# Mutating a nanobody against a Flammeovirgaceae PD(D/E)XK endonuclease domain

The surface covered by this nanobody lay mostly on strands and loops in the target's C-terminal half, where hydrophobic side chains mingled with acidic ones. The target was a PD(D/E)XK endonuclease domain-containing protein from a Flammeovirgaceae bacterium, possibly just one domain of it.

Target sequence: MTTIRKGRIGELEVTQDLLKKGWNVYSPVVDDHGIDLVAEKGNITHHIQVKTKRPSKGKTSIEVVIRIPSKADYLAVPLAMHKCVCYIPVDVSVESFKNKKSIALAFKKSKNGQVVDRNWYEDYLELPE

Starting nanobody: QVQLVESGGGLVQAGGSLKVSCAASGRGFKQLTFAWFRQAPGKEREFVSGIYPFGSTDYADSVKGRFTISRDNTKNTVSLQMDSLKPEDTAVYYCAALYYTSSDLTDPSNFQYWGQGTQVTVSS

Structure prediction before any mutation:
Amino acid sequence: MTTIRKGRIGELEVTQDLLKKGWNVYSPVVDDHGIDLVAEKGNITHHIQVKTKRPSKGKTSIEVVIRIPSKADYLAVPLAMHKCVCYIPVDVSVESFKNKKSIALAFKKSKNGQVVDRNWYEDYLELPE
Amino acid sequence: QVQLVESGGGLVQAGGSLKVSCAASGRGFKQLTFAWFRQAPGKEREFVSGIYPFGSTDYADSVKGRFTISRDNTKNTVSLQMDSLKPEDTAVYYCAALYYTSSDLTDPSNFQYWGQGTQVTVSS
């Protein structure tokens, strides 16, 4: 399956999740700086870039790059293993020197009674209204 | 809906320190950008400091090096540590929040949620 088709499948997964949660979803006519979808509910509008990730078996987290050259508000990360979509705020509004910045989005506890303050995927299941 | 409640204000002598805190309730704490604004009598509300969801910070020039903003995602609190206080820091300090990360944080009209404010008074 090509990269283009995998990207489109990811967008459809995010669209389905947003529709189930009561959002109106729009696609841009022109790809303008990485906005894949627009979600709308009432007076609230979010610009979304979709990031399709495929973690290796046995991984407990994935890296999500959050500082991107985009006008998106949120990164939508479909997690097929957990049958959900995570909505991660983009760190693009501050014009600091453009360094790559990422977070670990955690989806499986370690075996040793882990620290509680991580970026758990369950904390990002809702696009803010 | 997000509700913000400030605490920790009070009277302090010049050169002293004070910490104000903002307790946030409601959904989406980890997705919020927070800022502190302050308003002295007869003046407009002015930006003090801001903190983004993943910890990037911003400071007004007048407080940079003296004030430190932080957030605690386990307690759903945002704090402003104020050191080397001056009489001109006397103001009501407001906690504010918004979900849009691309907004100008120095403009109070961009903020969706506001606390009631806490008074900080710095005596000579």

Residues were numbered sequentially along each chain, not by an antibody scheme. All structures and effects on binding were computed, not measured. Each mutant was made from and compared with the template, the best design so far, which changed only when a mutation was kept.

## Gly28Thr

In CDR1, Gly28Thr had a positive predicted effect and was kept. Glycine had made no lasting contact, whereas threonine lay against target Glu126 and Pro128, probably filling unused space. Binder Arg27 also gained contact with target Glu126, and binder Asn73 with target Asp117.

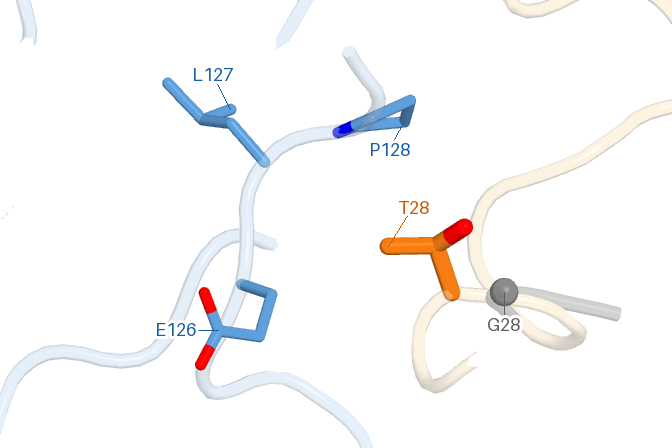
Gly28Thr, with the old residue in gray, the new in orange, and target Glu126, Leu127 and Pro128 in blue. Each close-up shows one of several predicted models, with close polar atoms joined by dashes; the discussion ignores those that don't recur across predictions.

## Phe54Leu

The predicted effect of Phe54Leu, in CDR2, was strongly negative. Phenylalanine had nestled among target Ile66, Ile88, Pro89, Asp91 and Ile103. Of these, leucine reached only Ile66 and Asp91, suggesting that it filled this largely hydrophobic site poorly, despite a new backbone hydrogen bond to target Lys101. Binder Arg27 and Thr28 also lost their packing.

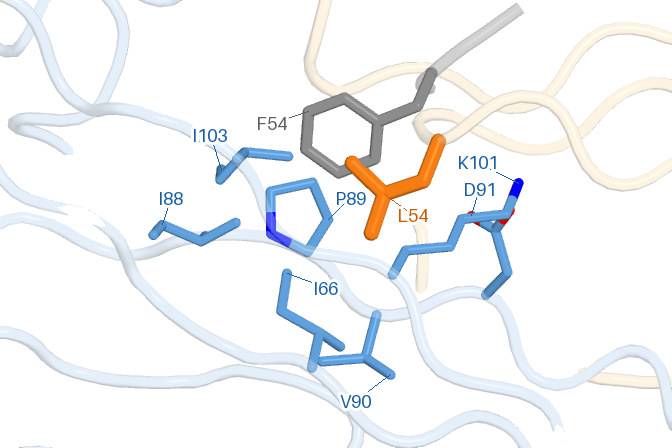
Phe54Leu among target Ile66, Ile88, Pro89 and Ile103.

## Phe54His

Phe54His had a large negative predicted effect. The mutant could not be placed reliably on the target. Histidine retained a ring, but perhaps one too small and polar for the target's isoleucines.

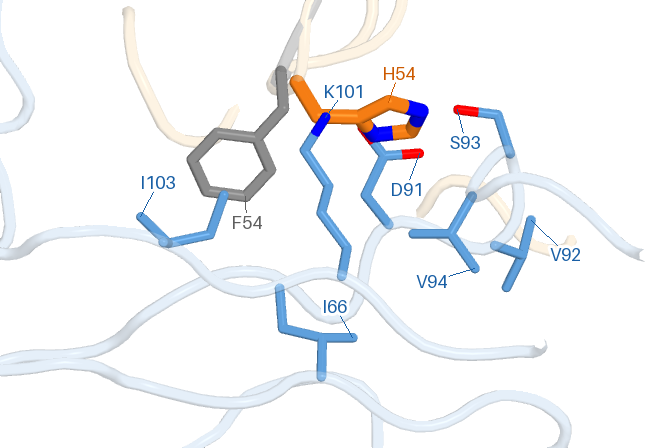
Phe54His overlaid on the template's pose, near target Ile66, Asp91 and Ile103.

## Tyr52Gly

For Tyr52Gly, in CDR2, the predicted effect was negative. Tyrosine had rested on target Asp91 and Ser93, while glycine only grazed Asp91. Binder Thr101 also lost its hydrogen bond to the backbone of target Val92. These losses apparently outweighed a new contact between binder Phe54 and target Tyr124.

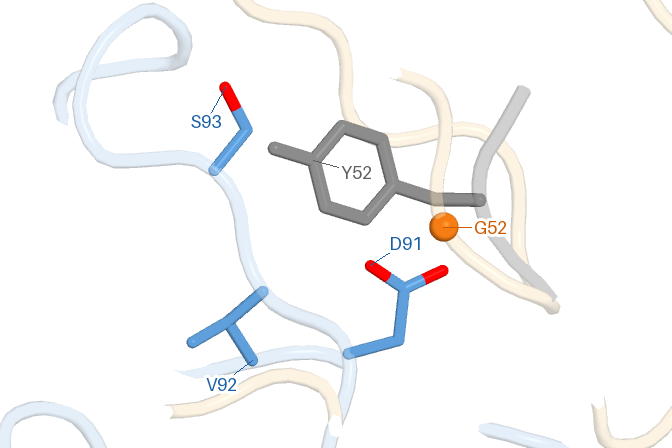
Tyr52Gly beside target Asp91, Val92 and Ser93.

## Lys30Asp

Lys30Asp, in CDR1, gave a strongly negative prediction. Lysine had formed salt bridges with target Asp117 and Asp123, hydrogen-bonded to the backbone of target Arg118 and leaned on target Tyr124. No dependable complex emerged with aspartate, which the acidic neighbors would plausibly repel.

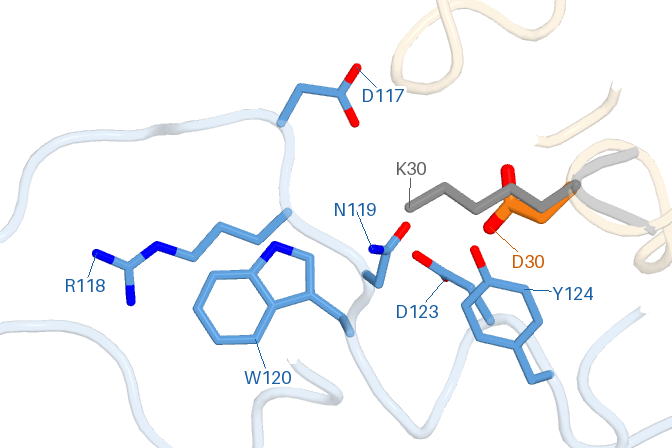
Lys30Asp overlaid on the template's pose, near target Asp117, Arg118 and Asp123.

## Thr101Asp

A large negative predicted effect followed from Thr101Asp in CDR3. Threonine had hydrogen-bonded to the backbone of target Val90 and Val92 while touching Asp91 between them. The mutant's placement was uncertain, but a carboxylate would probably be unwelcome beside that target aspartate, and could not donate hydrogen bonds as the hydroxyl could.

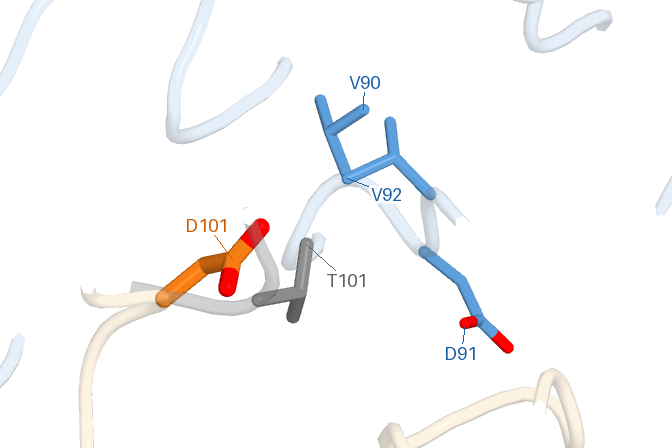
Thr101Asp beside target Val90, Asp91 and Val92.

## Lys30Trp

With Lys30Trp, the predicted effect was strongly negative, and no trustworthy binding mode was found. Tryptophan, like aspartate, could not replace lysine's salt bridges to target Asp117 and Asp123, which pointed to the lost positive charge as a shared cause.

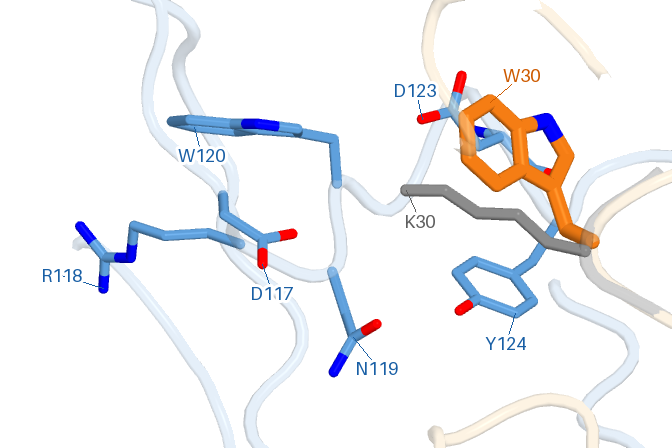
Lys30Trp near target Asp117, Asp123 and Tyr124.

## Gln31Asn

Shortening a CDR1 side chain through Gln31Asn had a large negative predicted effect. Glutamine had hydrogen-bonded to the backbone of target Tyr87 and Glu126 and packed against target Tyr74, Tyr124 and Pro128. The shorter amide may have been left without partners, though the modelled complex was too uncertain to tell.

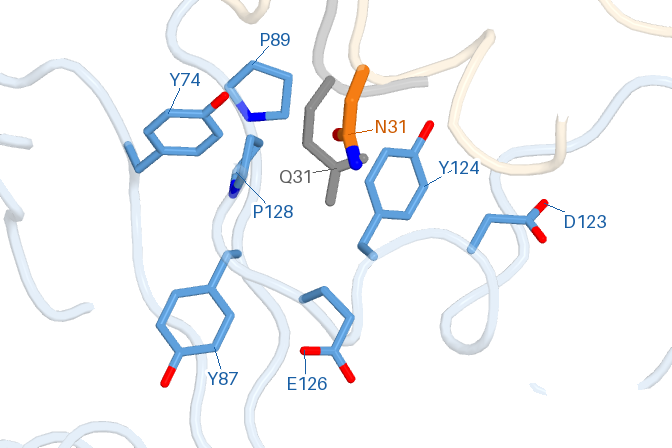
Gln31Asn near target Tyr74, Tyr87, Tyr124 and Glu126.

## Tyr52Ile

The prediction for Tyr52Ile was strongly negative, and the mutant had no reliable placement. Losing tyrosine's packing against target Asp91 and Ser93 seemed only part of the cause, since glycine had cost less. Isoleucine's branched shape may also have fitted badly.

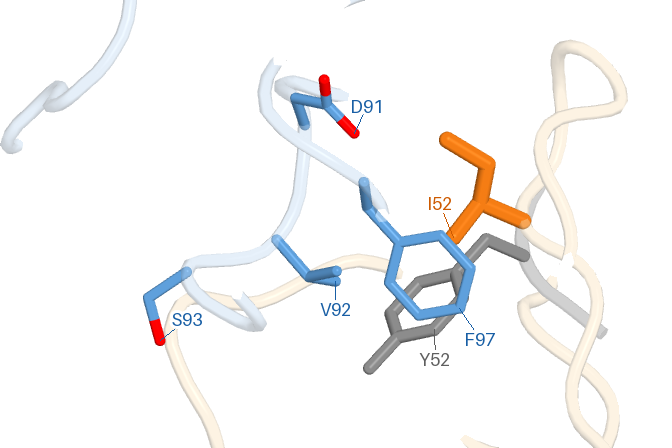
Tyr52Ile near target Asp91, Val92, Ser93 and Phe97.

## Gln31Phe

Gln31Phe had a negative predicted effect. The ring lay against target Tyr74, Pro89, Tyr124 and Pro128, but glutamine's hydrogen bonds were gone. Although binder Tyr52 and Phe54 gained contacts, binder Arg27 and Thr28 lost theirs, suggesting that the added bulk disturbed CDR1.

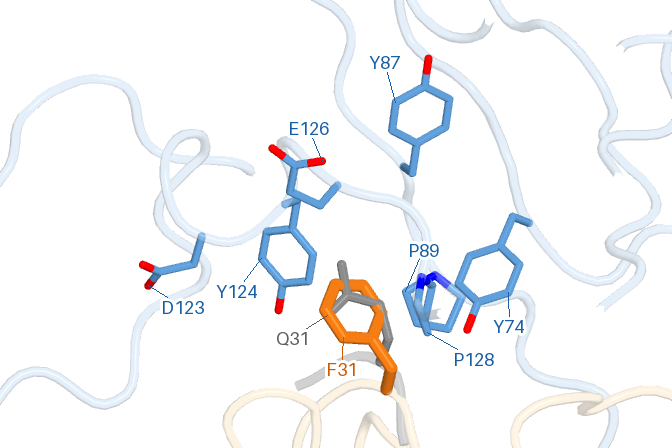
Gln31Phe among target Tyr74, Pro89, Tyr124 and Pro128.

## Gln31Thr

The predicted effect of Gln31Thr was positive, and the template became Gly28Thr + Gln31Thr. Threonine sat against target Tyr74, Pro89 and Tyr124 without glutamine's hydrogen bonds, so those were evidently dispensable. Its compact, methyl-bearing side chain may have suited these rings better than asparagine's amide, while sparing the neighboring contacts lost with phenylalanine.

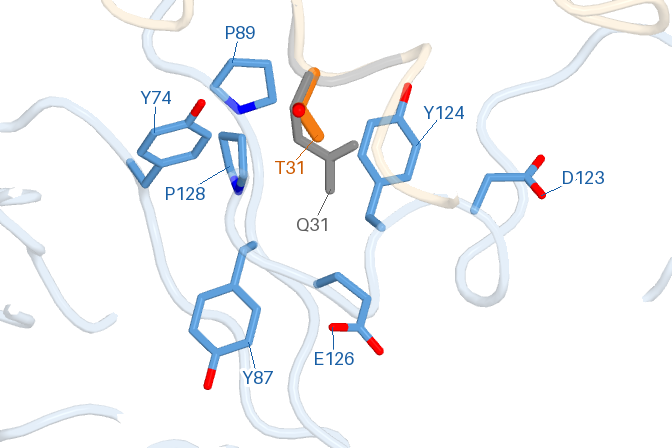
Gln31Thr among target Tyr74, Pro89 and Tyr124.

## Ser102Arg

Ser102Arg, in CDR3, was about neutral in the prediction and was not kept. Serine had only brushed target Val92. Arginine packed against it, hydrogen-bonded to the backbone of target Lys71 and Ala72, and formed a salt bridge with target Asp73. These contacts left the lack of benefit unexplained.

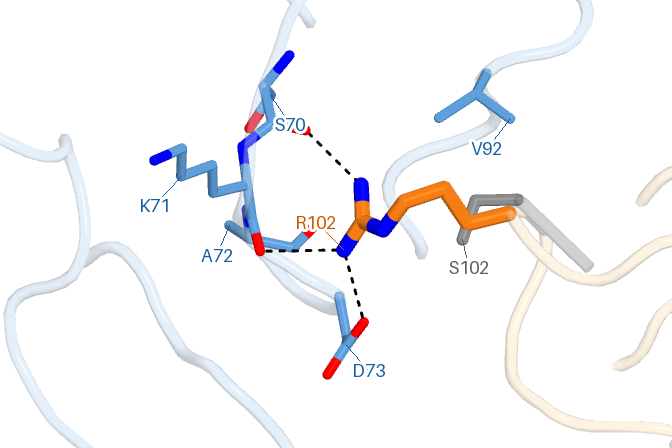
Ser102Arg near target Lys71, Ala72, Asp73 and Val92.

## Ser56Thr

Little predicted change came from Ser56Thr in CDR2, so the template retained serine. Both residues hydrogen-bonded to target Ser93. Threonine gave up a bond to that residue's backbone and gained packing against it, perhaps an even trade. Binder Tyr100 also picked up a contact with target Thr45.

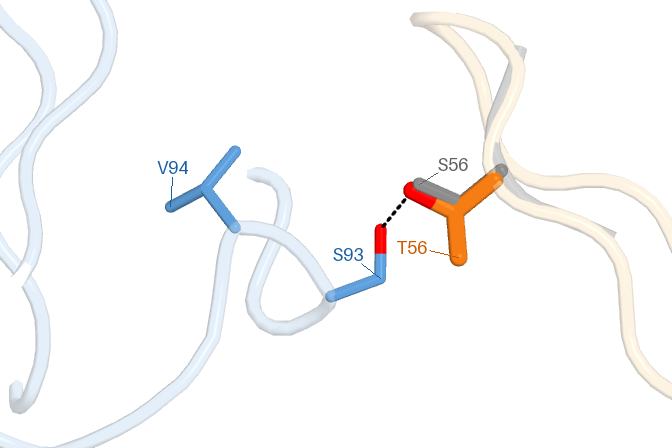
Ser56Thr beside target Ser93 and Val94.

## Phe54Ile

Phe54Ile produced a strongly negative predicted effect, with no credible complex. Although hydrophobic, isoleucine probably lacked the reach and flat face with which phenylalanine had spanned target Ile66, Ile88, Pro89 and Ile103.

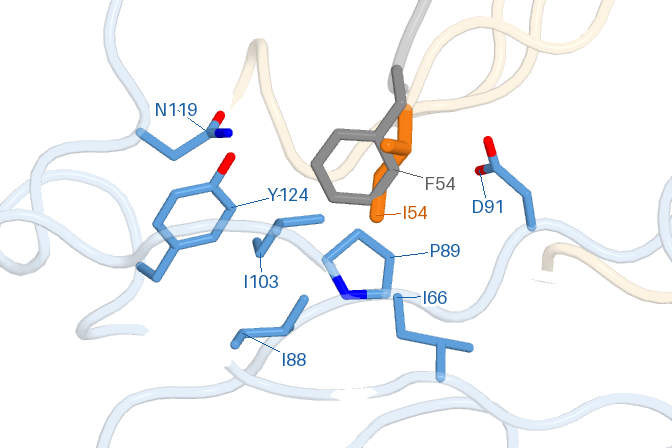
Phe54Ile near target Ile66, Ile88, Pro89 and Ile103.

## Phe54Leu, revisited

On the template that now included Thr31, the predicted effect of Phe54Leu was again strongly negative. The nanobody shifted, and leucine met target Ile66, Val90, Asp91 and Lys101 while missing Ile88, Pro89 and Ile103. Binder Ser56 gained hydrogen bonds to target Asp91, but binder Arg27 and Thr28 lost their packing once more. The ring thus seemed to help position the whole nanobody.

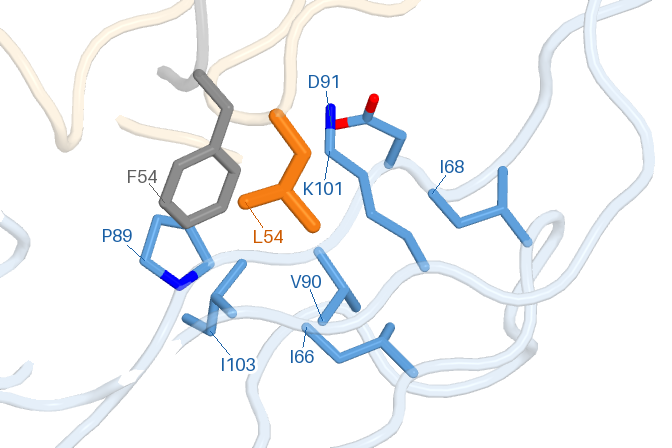
Phe54Leu near target Ile66, Val90, Asp91 and Lys101.

## Tyr113Asp

Tyr113Asp, at the end of CDR3, had a positive predicted effect and joined the template. Tyrosine had scarcely reached target Pro128 and Glu129, and aspartate made no persistent contact. However, binder Gln1 gained a backbone-to-backbone hydrogen bond with target Glu129, and binder Tyr99 traded contact with target His46 for Glu129. The benefit was probably indirect, perhaps from making room for the target's C-terminus.

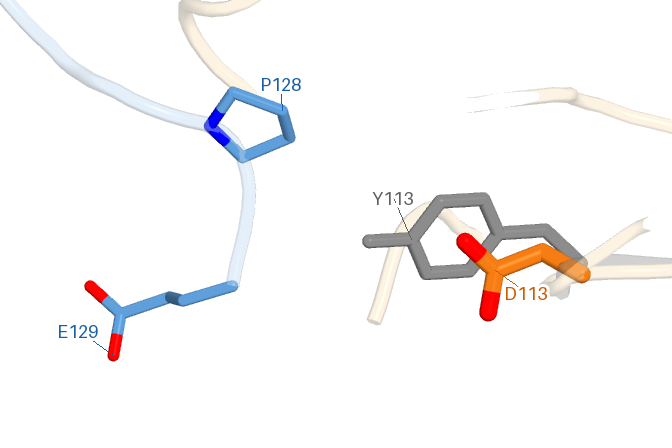
Tyr113Asp near target Pro128 and Glu129.

## Phe54Lys

For Phe54Lys, the predicted effect was large and negative, and the binding mode was unresolved. Lysine removed the ring and would presumably have pushed a charge among target Ile66, Ile88 and Ile103.

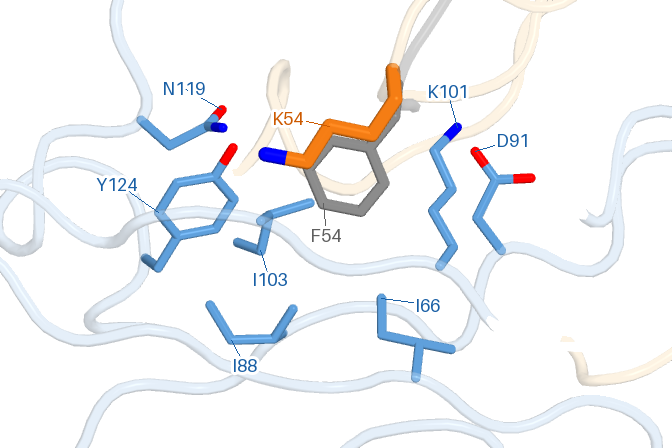
Phe54Lys overlaid on the template's pose, near target Ile66, Ile88 and Ile103.

## Gly28Thr + Gln31Thr + Tyr113Asp

The best design combined Gly28Thr + Gln31Thr + Tyr113Asp. Relative to the starting nanobody, the predicted effect was strongly positive, and the interface was modelled with confidence.

Final nanobody: QVQLVESGGGLVQAGGSLKVSCAASGRTFKTLTFAWFRQAPGKEREFVSGIYPFGSTDYADSVKGRFTISRDNTKNTVSLQMDSLKPEDTAVYYCAALYYTSSDLTDPSNFQDWGQGTQVTVSS

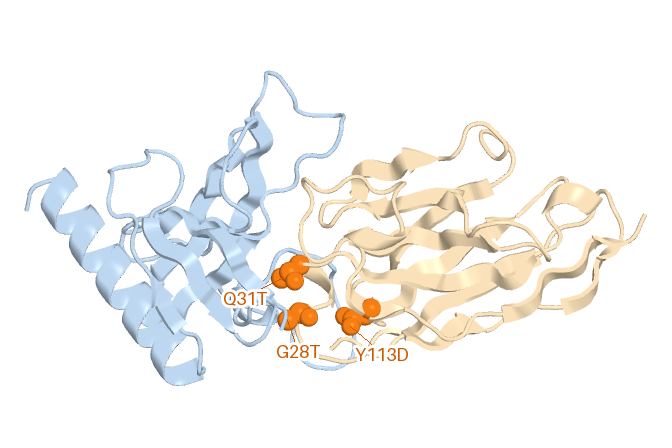
The final complex, with the target in pale blue, the binder in pale orange, and the side chains from Gly28Thr + Gln31Thr + Tyr113Asp as orange spheres.

## What this target wants from a binder

The predictions favored an interface carried by four binder residues. Phe54 supplied a nonpolar aromatic ring for the target's isoleucine cluster, and Lys30 a positive charge for target Asp117 and Asp123. Binder Thr101 offered a neutral hydroxyl to the backbone of target Val90 and Val92, and binder Tyr52 a broad ring to target Asp91 and Ser93.

Around these, the predictions favored compact threonines at binder positions 28 and 31, and aspartate over tyrosine at 113. Arginine at 102 and threonine at 56 brought no clear advantage. The choices to avoid were aliphatic, polar or charged replacements at 54, loss of the positive charge at 30, an acid at 101, glycine or isoleucine at 52, and asparagine or phenylalanine at 31.